Scientist: How does a nanobody grip a mostly helical surface where aromatic and aliphatic side chains lie among polar and charged ones? That is the problem posed by this ArnR1-like winged helix-turn-helix domain-containing protein from a Nitrososphaeraceae archaeon.

The target is: MEVPGKHVKIIRHRGPHRENYEIVNDILQFVASKYNCNRAEVTFAASLTYGQQKRYMGFLTHMGLILISSESDYFKGYEISQLGRKYLQVFAEIEDDLRPAG

The starting nanobody is: QVQLQESGGGLVQAGGSLRLSCAASGSGFIFPGMGWYRQAPGKEREFVATIDLVGSTNYADSVKGRFTISRDNAKNTVYLQMNSLKPEDTAVYYCAVTAFNPRDIFNPKTYWGQGTQVTVSS

Predicted starting complex, target first:
């Protein structure tokens, strides 16, 4: 039975572990698809461990790739920034470039 | 790798104008911030202006109202329009860009140009 909301195509071509840039891409793809999403939704959609969630959500917010769109004592929602959209654009261009297969 | 190509410096009379350009290149790099710094002989390098990807700017107080920073995101080029130049603006002007590549997002770096001389005569 498929879990609702999980729609991430991950790293079938590069082995079982995602590179840092693939994890960022997965996060940003989801944040771009749903305005004001929360950390739990991102964690599920991008298949993040708790360690990855803490590391990447903090880093992406600090760097300005994602923005806090709303916040209260019980809720923090995210949206993608223009810098985050530029990341997705450049990632798509790099994905078409040749990478060493290893 | 990131390369910066600066141009536009020179000698100008007080009250005149110059326009500096700095083109950043590097396959797969993103440039969130671009800016200008300057260093006069015997002084420390000082901030002049910055501009981010969405056009938000900051200026040093000494240049507000006289200098305008802008950028062309299609060309990854930052410009500094310098009007009403004064002898105290004489310095080497350095382009600075913050850059990262998605493949190494946790290691963003600041890159500096070689500098271009601006000399304002009385």
């Amino acid at each position: 039975m498929e879990v609702p909301g999980k729609h991430v195509k991950i790293i079938r071509h590069r082995g079982p572990h995602r590179e840092n840039y693939e994890i960022v891409n997965d996060i940003l793809q989801f944040v771009a698809s749903k305005y004001n999403c929360n950390r739990a939704e991102v964690t599920f959609a991008a298949s993040l461990t708790y360690g990855q969630q803490k590391r990447y959500m903090g880093f992406l917010t600090h760097m300005g790739l994602i923005l806090i769109s709303s916040e209260s004592d019980y809720f923090k929602g995210y949206e993608i920034s223009q810098l985050g959209r530029k990341y997705l654009q450049v990632f798509a261009e790099i994905e078409d470039d040749l990478r060493p297969a290893g | 790798q990131v390369q910066l190509q600066e141009s536009g410096g020179g000698l100008v009379q007080a009250g005149g104008s110059l326009r500096l350009s700095c083109a950043a290149s590097g396959s797969g790099f993103i440039f969130p911030g671009m800016g200008w710094y300057r260093q006069a002989p015997g002084k420390e390098r000082e901030f002049v202006a910055t501009i981010d990807l969405v056009g938000s700017t900051n200026y040093a107080d000494s240049v507000k109202g006289r200098f305008t920073i802008s950028r062309d995101n299609a060309k990854n080029t930052v410009y500094l329009q310098m009007n009403s130049l004064k002898p105290e603006d004489t310095a080497v002007y350095y382009c600075a860009v913050t850059a990262f590549n998605p493949r190494d997002i946790f290691n963003p770096k600041t890159y500096w140009g070689q500098g271009t001389q601006v000399t304002v005569s009385s």

Colleague: All the structures and binding outcomes here are computed, not measured. Numbering runs sequentially along each chain, with no antibody scheme. Each step starts from the best design so far, the parent sequence.

Scientist: Which way does V54D shift affinity?

Colleague: Upward, by prediction, so it enters the parent sequence. In CDR2, Val54 rests against target Gln82, whereas Asp54 only grazes it. A carboxylate may suit a partly exposed position better, but the contacts don't explain the gain.

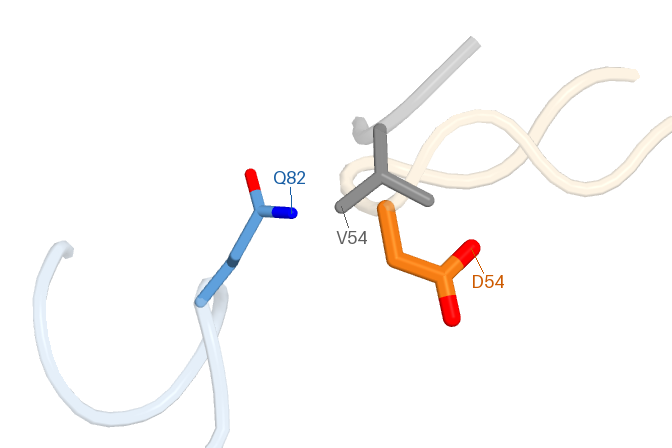
V54D beside target Gln82, with the old side chain gray, the new one orange and target residues blue. These views use one predicted model apiece and draw its polar contacts as dashes; only those that persist from model to model count as bonds in the text.

Scientist: What's the verdict on P102I?

Colleague: Favourable: predicted binding improves, and the change stays. In CDR3, Ile102 keeps proline's contacts with target Tyr87, Val90 and Ile94 and adds Phe91, although binder Leu53 leaves target Leu83. The branched side chain probably fills this hydrophobic patch more fully.

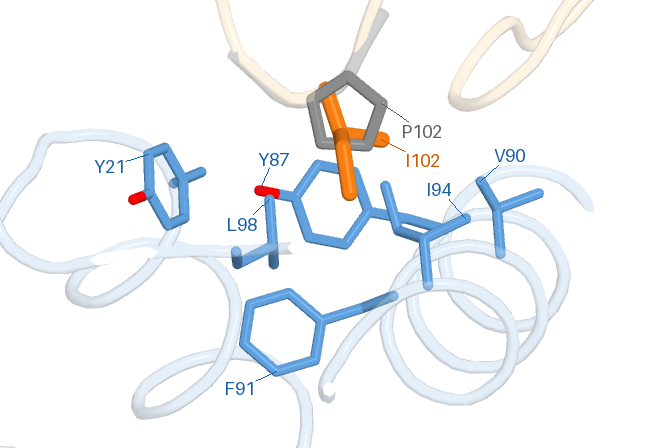
P102I among target Tyr87, Val90, Phe91 and Ile94.

Scientist: Would the binder hold on more firmly with I30T+L53K+R103K?

Colleague: No, far less firmly in the prediction. In the parent sequence, Ile30 in CDR1 meets target Lys86, Tyr87 and Val90, Leu53 in CDR2 meets Gln82, and Arg103 in CDR3 meets Leu98. The variant cannot be placed reliably on the target, so its contacts are unknown and no single change takes the blame.

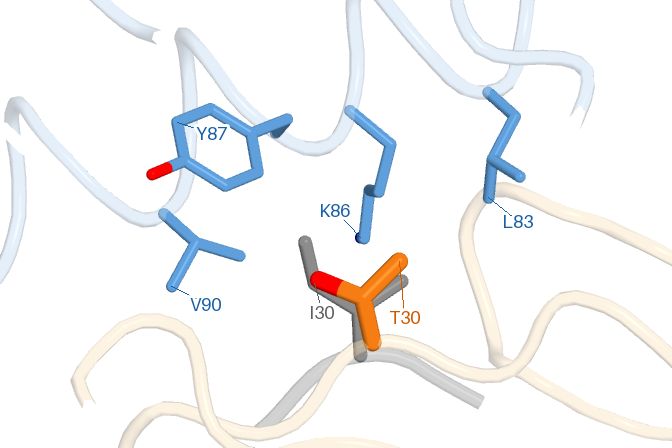
I30T with target Leu83, Lys86, Tyr87 and Val90.

Scientist: Where does F31W+N58K+F100M move affinity?

Colleague: Upward; modelled affinity rises, and all three carry forward. In CDR3, Phe100 lies against target Tyr87, while Met100 reaches Phe59, Met63 and Leu65. Trp31 in CDR1 brushes target Leu83, where Phe31 has no stable contact, and position 58 in CDR2 has none either way. Binder Ile30 and Leu53 also pick up Leu83. Flexible methionine may fit well, but this step alone cannot divide the credit.

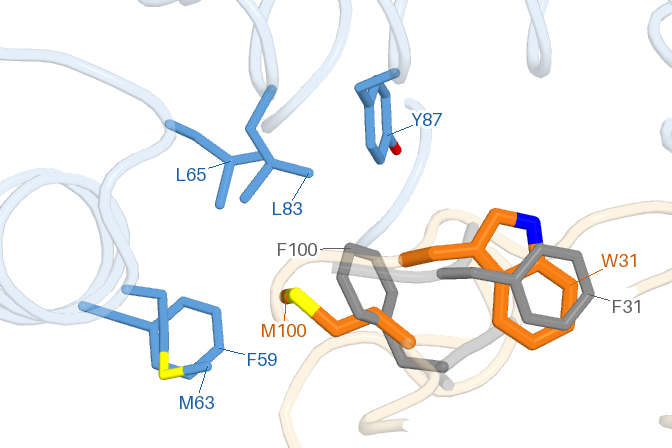
F100M and F31W with target Phe59, Met63, Leu65, Leu83 and Tyr87.

Scientist: How does G28K fare?

Colleague: Unfavourably, with weaker predicted binding. Gly28 in CDR1 skims target Val90 and Ile94, and lysine settles against Ile94. Binder Arg103 gains target Tyr21 and a hydrogen bond to the Asp97 backbone, but binder Pro108 loses target Met63. Accommodating a side chain here may cost more than the new contacts repay.

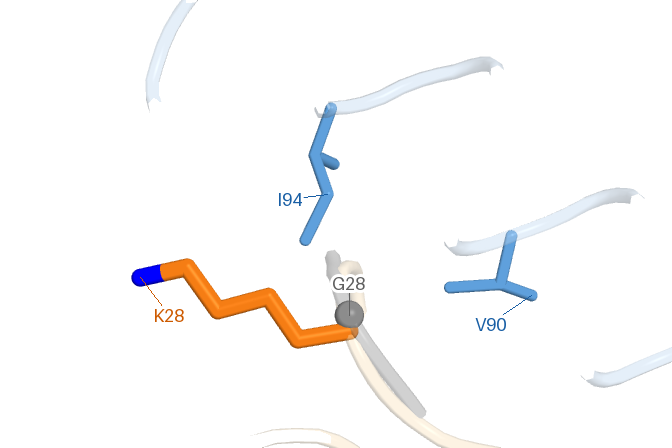
G28K beside target Val90 and Ile94.

Scientist: Would I30N give a firmer hold?

Colleague: No, the predicted hold is far weaker. Ile30 spans target Leu83, Lys86, Tyr87 and Val90, while asparagine keeps only Leu83. Binder Met100 also loses target Phe59. A polar amide seems a poor substitute on this largely nonpolar surface.

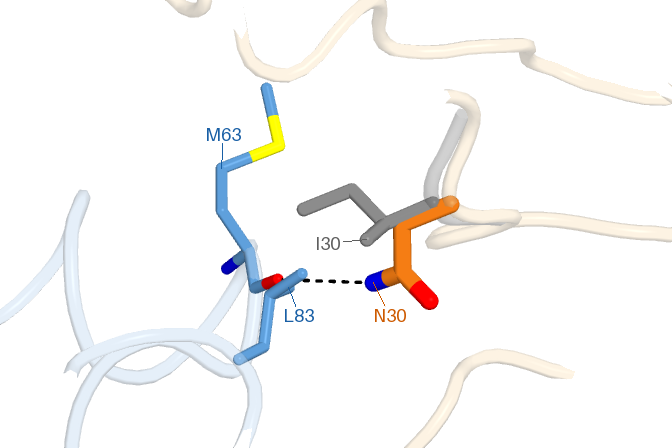
I30N near target Met63 and Leu83, with the old binder laid onto the new pose.

Scientist: In which direction does S27T push affinity?

Colleague: Neither; computed affinity is about unchanged, and Ser27 stays. Both side chains only brush target Ile94 from CDR1, so the added methyl group apparently has little to do.

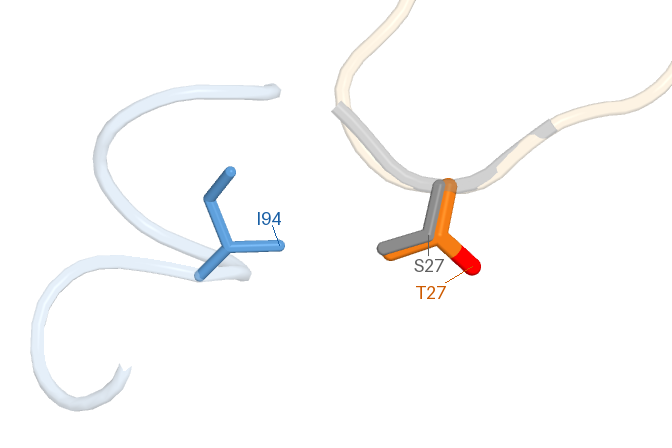
S27T beside target Ile94.

Scientist: What's the verdict on I30Y?

Colleague: Unfavourable, with far weaker predicted binding. Tyrosine touches the same target residues as isoleucine, but binder Met100 loses target Phe59 and Leu65, even as binder Leu53 and Ile105 gain Lys86 and Val24 respectively. The bulky ring may force the whole interface to sit differently.

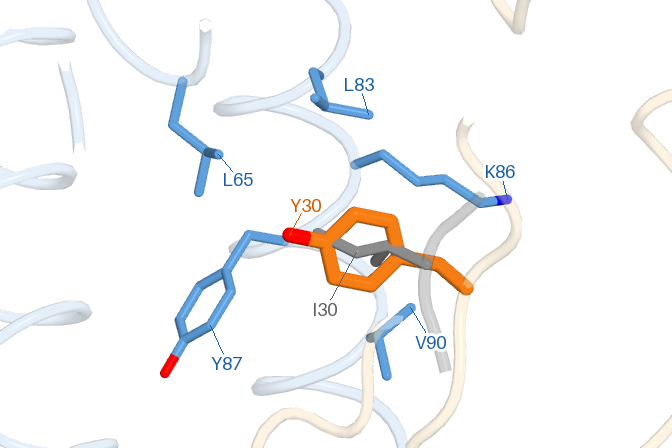
I30Y with target Leu65, Leu83, Lys86, Tyr87 and Val90.

Scientist: Would G28D+R103G+P108L tighten the grip?

Colleague: No, the modelled grip is far looser. Asp28 presses on target Ile94, Gly103 only grazes target Tyr21 and Leu98 where arginine rests on Leu98, and Leu108 in CDR3 keeps proline's contact with target Met63. Binder Ile105 gains target Val24, and the Ile102 backbone hydrogen-bonds to target Tyr87. A charge against hydrophobic Ile94 could be costly, as could a floppier CDR3, but the effects aren't separated.

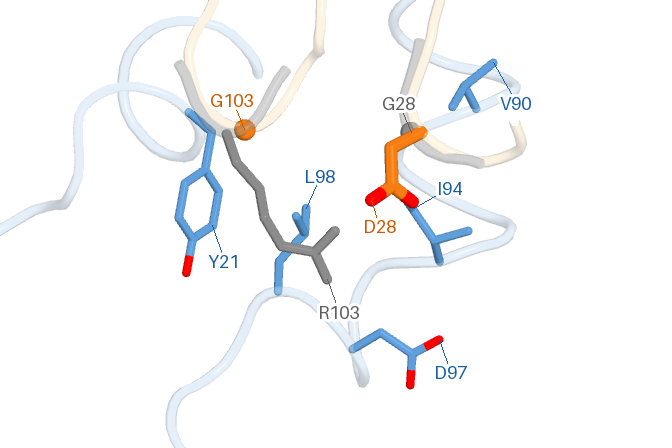
R103G and G28D with target Tyr21, Val90, Ile94, Asp97 and Leu98.

Scientist: Which way does affinity go with S27Y?

Colleague: Neither way appreciably, by prediction, so serine remains. Tyrosine turns a glancing touch on target Ile94 into packing and hydrogen-bonds to target Asp97, whose backbone also bonds to binder Arg103. Binder Met100 loses target Leu65. The gains may offset that loss, or merely replace bonds to water.

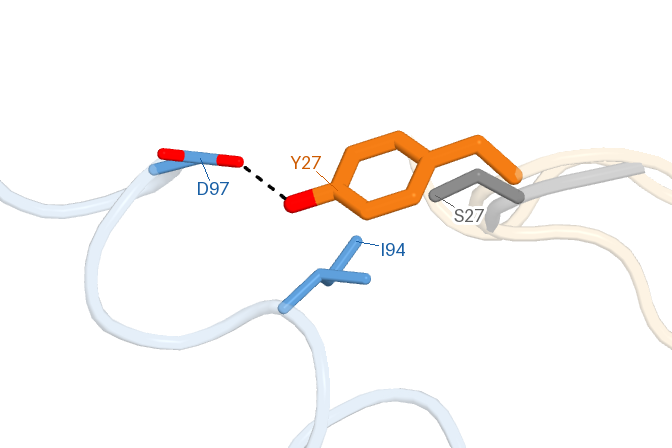
S27Y beside target Ile94 and Asp97.

Scientist: How does M100I come out?

Colleague: Neutral. Predicted binding is about the same, and Met100 stays. Of target Phe59, Met63 and Leu65, isoleucine retains only Met63, which suggests that an aliphatic side chain here needn't reach the entire patch.

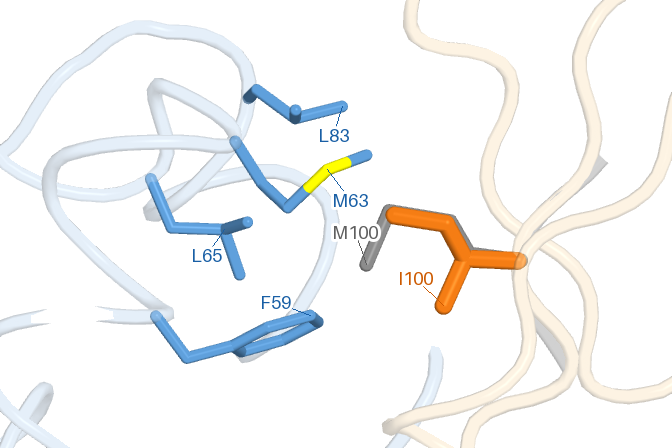
M100I with target Phe59, Met63, Leu65 and Leu83.

Scientist: Would the binder hold more firmly with I102L?

Colleague: No, it is expected to hold about as firmly as before, so Ile102 remains. Both isomers contact target Tyr87, Val90, Phe91 and Ile94. Hydrophobic bulk seems to matter more here than where the chain branches.

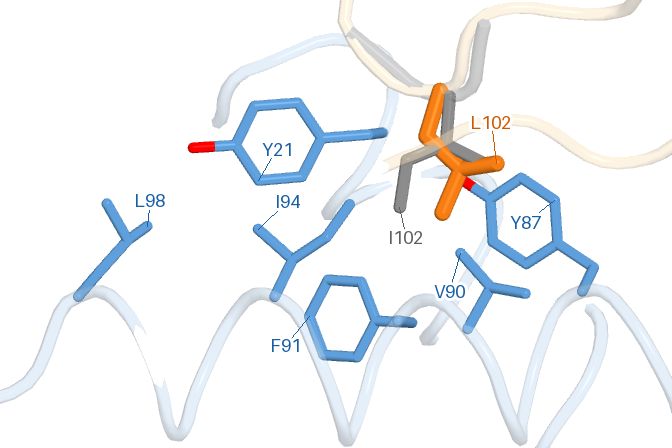
I102L among target Tyr87, Val90, Phe91 and Ile94.

Scientist: Where does I102M+R103L+I105T take affinity?

Colleague: Far downward, in the prediction. Within CDR3, Met102 loses target Ile94, Leu103 adds target Tyr21 to Leu98, and Thr105 keeps target Phe59 but loses Tyr87. Thinner hydrophobic packing or the missing arginine could be responsible; these changes aren't tested singly.

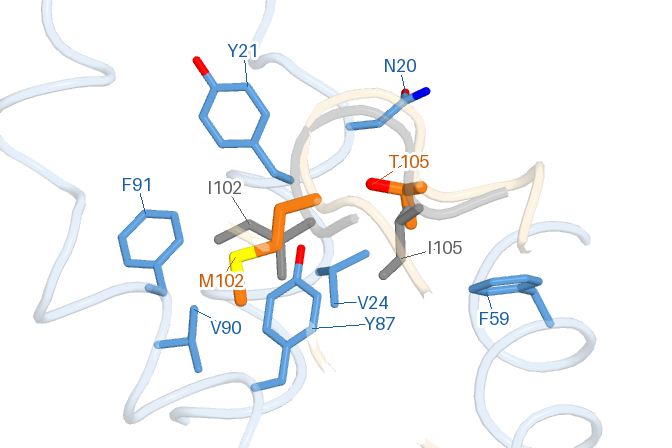
I102M and I105T with target Val24, Phe59, Tyr87, Val90 and Phe91.

Scientist: What's the verdict on P32A?

Colleague: Unfavourable, with far weaker computed binding. Both residues contact target Leu83 from CDR1, though binder Met100 loses target Phe59. That hardly explains so large a drop. Proline's ring restricts the backbone and may hold the loop in a useful shape.

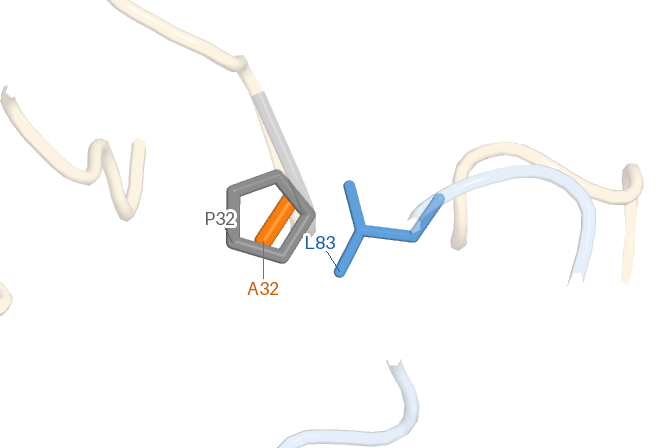
P32A beside target Leu83.

Scientist: Would F106W strengthen the hold?

Colleague: No, the modelled hold is about the same, and Phe106 stays. In CDR3, phenylalanine lies against target Asn20, Arg55, Tyr56 and Phe59, and tryptophan keeps all but Asn20. Binder Ile105 gains target Val24 and the Ile102 backbone bonds to target Tyr87, while Met100 loses Phe59. Either aromatic ring appears to serve.

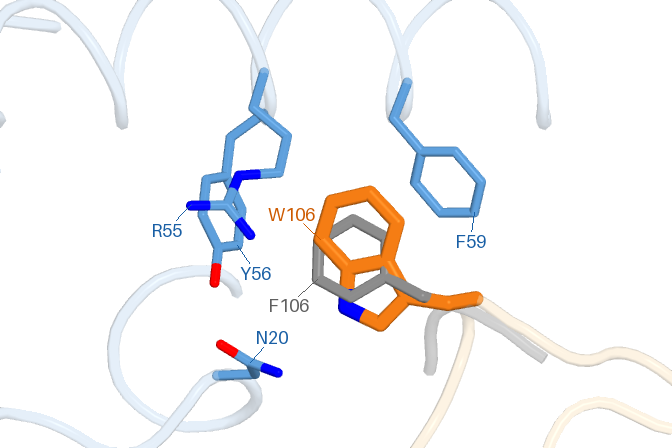
F106W with target Asn20, Arg55, Tyr56 and Phe59.

Scientist: Which way does P32L shift affinity?

Colleague: Downward; predicted affinity drops. Leucine still meets target Leu83, but binder Leu53, Met100 and Ile102 lose target Gln82, Leu65 and Ile94 respectively. New contacts from binder Arg103 to the target's Asp97 backbone and from Ile105 to Val24 don't compensate. With smaller and larger replacements both falling short, proline's shape looks important.

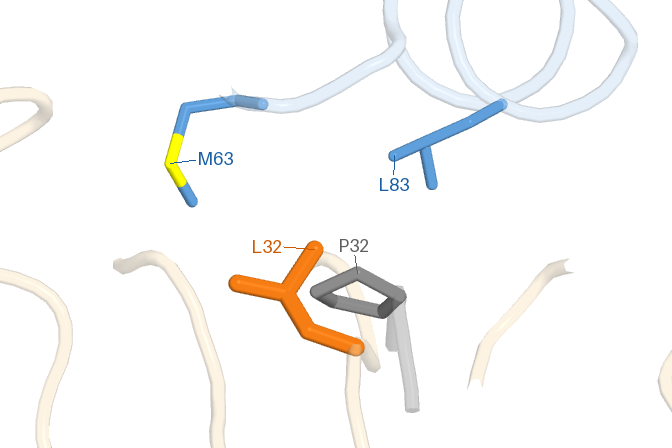
P32L near target Met63 and Leu83.

Scientist: How does S27V+G28N+R103E fare?

Colleague: Unfavourably; expected binding is far weaker. Val27 loses serine's light touch on target Ile94, Asn28 lies against that residue, and Glu103 contacts target Tyr21 instead of Leu98. Losing glycine may hurt, as may reversing a charge near target Asp97, but neither is isolated here.

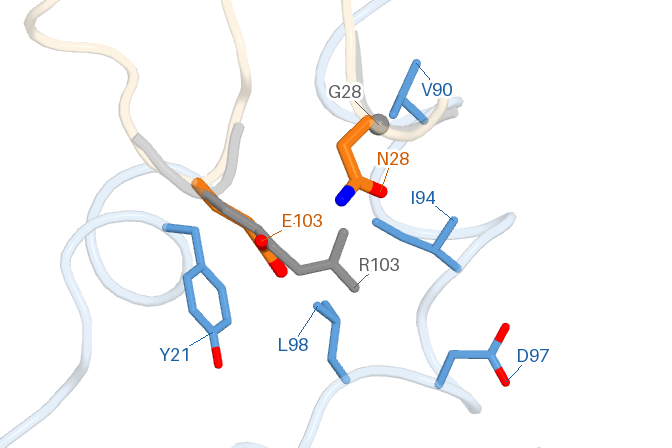
R103E and G28N with target Tyr21, Val90, Ile94, Asp97 and Leu98.

Scientist: Would the binder grip more firmly with M100F?

Colleague: No, less firmly by prediction. Phenylalanine keeps target Met63 and Leu65 but loses Phe59, while binder Ile105 gains target Val24. This reversal supports a share for Met100 in the earlier combined gain. Isoleucine also misses Phe59 at no evident cost, so the rigid ring's fit is the likelier problem.

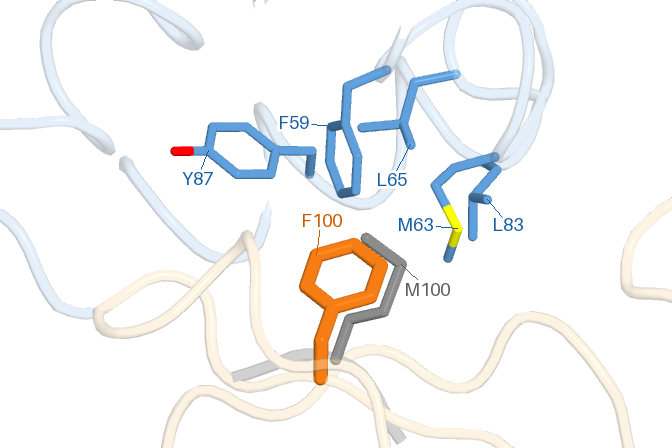
M100F with target Phe59, Met63, Leu65, Leu83 and Tyr87.

Scientist: In which direction does G28R move affinity?

Colleague: Downward, as modelled, so Gly28 stays. Arginine leans on target Ile94, where glycine only skims Val90 and Ile94, and binder Arg103 gains target Tyr21. As with lysine, added contact doesn't help, perhaps because the loop needs glycine's small size or backbone freedom.

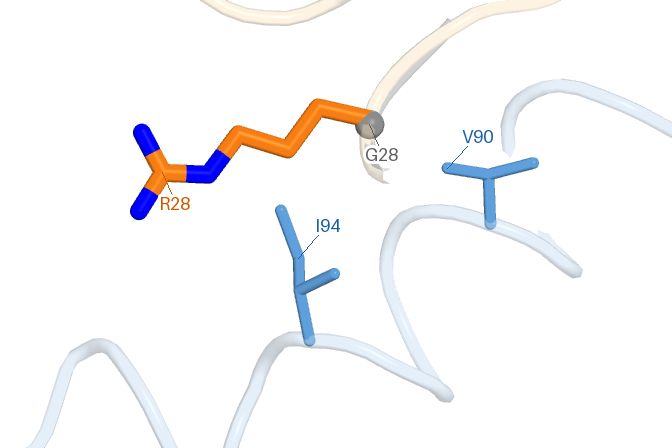
G28R beside target Val90 and Ile94.

Scientist: Which design comes out best overall?

Colleague: The one carrying F31W+V54D+N58K+F100M+P102I. It is predicted to bind far better than the start, with a confidently modelled interface.

Its sequence is: QVQLQESGGGLVQAGGSLRLSCAASGSGFIWPGMGWYRQAPGKEREFVATIDLDGSTKYADSVKGRFTISRDNAKNTVYLQMNSLKPEDTAVYYCAVTAMNIRDIFNPKTYWGQGTQVTVSS

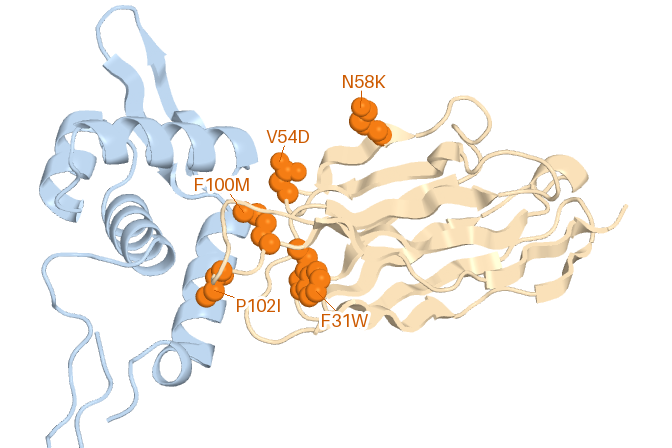
The whole final complex, with the target pale blue, the binder pale orange and side chains that differ from the start as orange spheres.

Scientist: So what does this target want from a binder?

Colleague: The predictions favour well-fitted hydrophobic side chains from CDR1 and CDR3. In CDR1, that means Ile30 across target Leu83, Lys86, Tyr87 and Val90, with Pro32 on Leu83 and glycine at 28. In CDR3, they favour methionine or isoleucine at 100 against target Met63, isoleucine or leucine at 102 reaching target Phe91 and Ile94, and an aromatic ring at 106 by target Arg55, Tyr56 and Phe59.

Binder Leu53, Arg103, Ile105 and Pro108 complete the interface and seem worth keeping, though they change only in combinations. At the edge, aspartate is preferred to valine at 54, and position 27 tolerates threonine or tyrosine. The predictions argue against a polar amide or bulky ring at 30, replacing Pro32, long charged side chains at 28, and phenylalanine at 100. Extra contacts alone are no assurance of stronger predicted binding.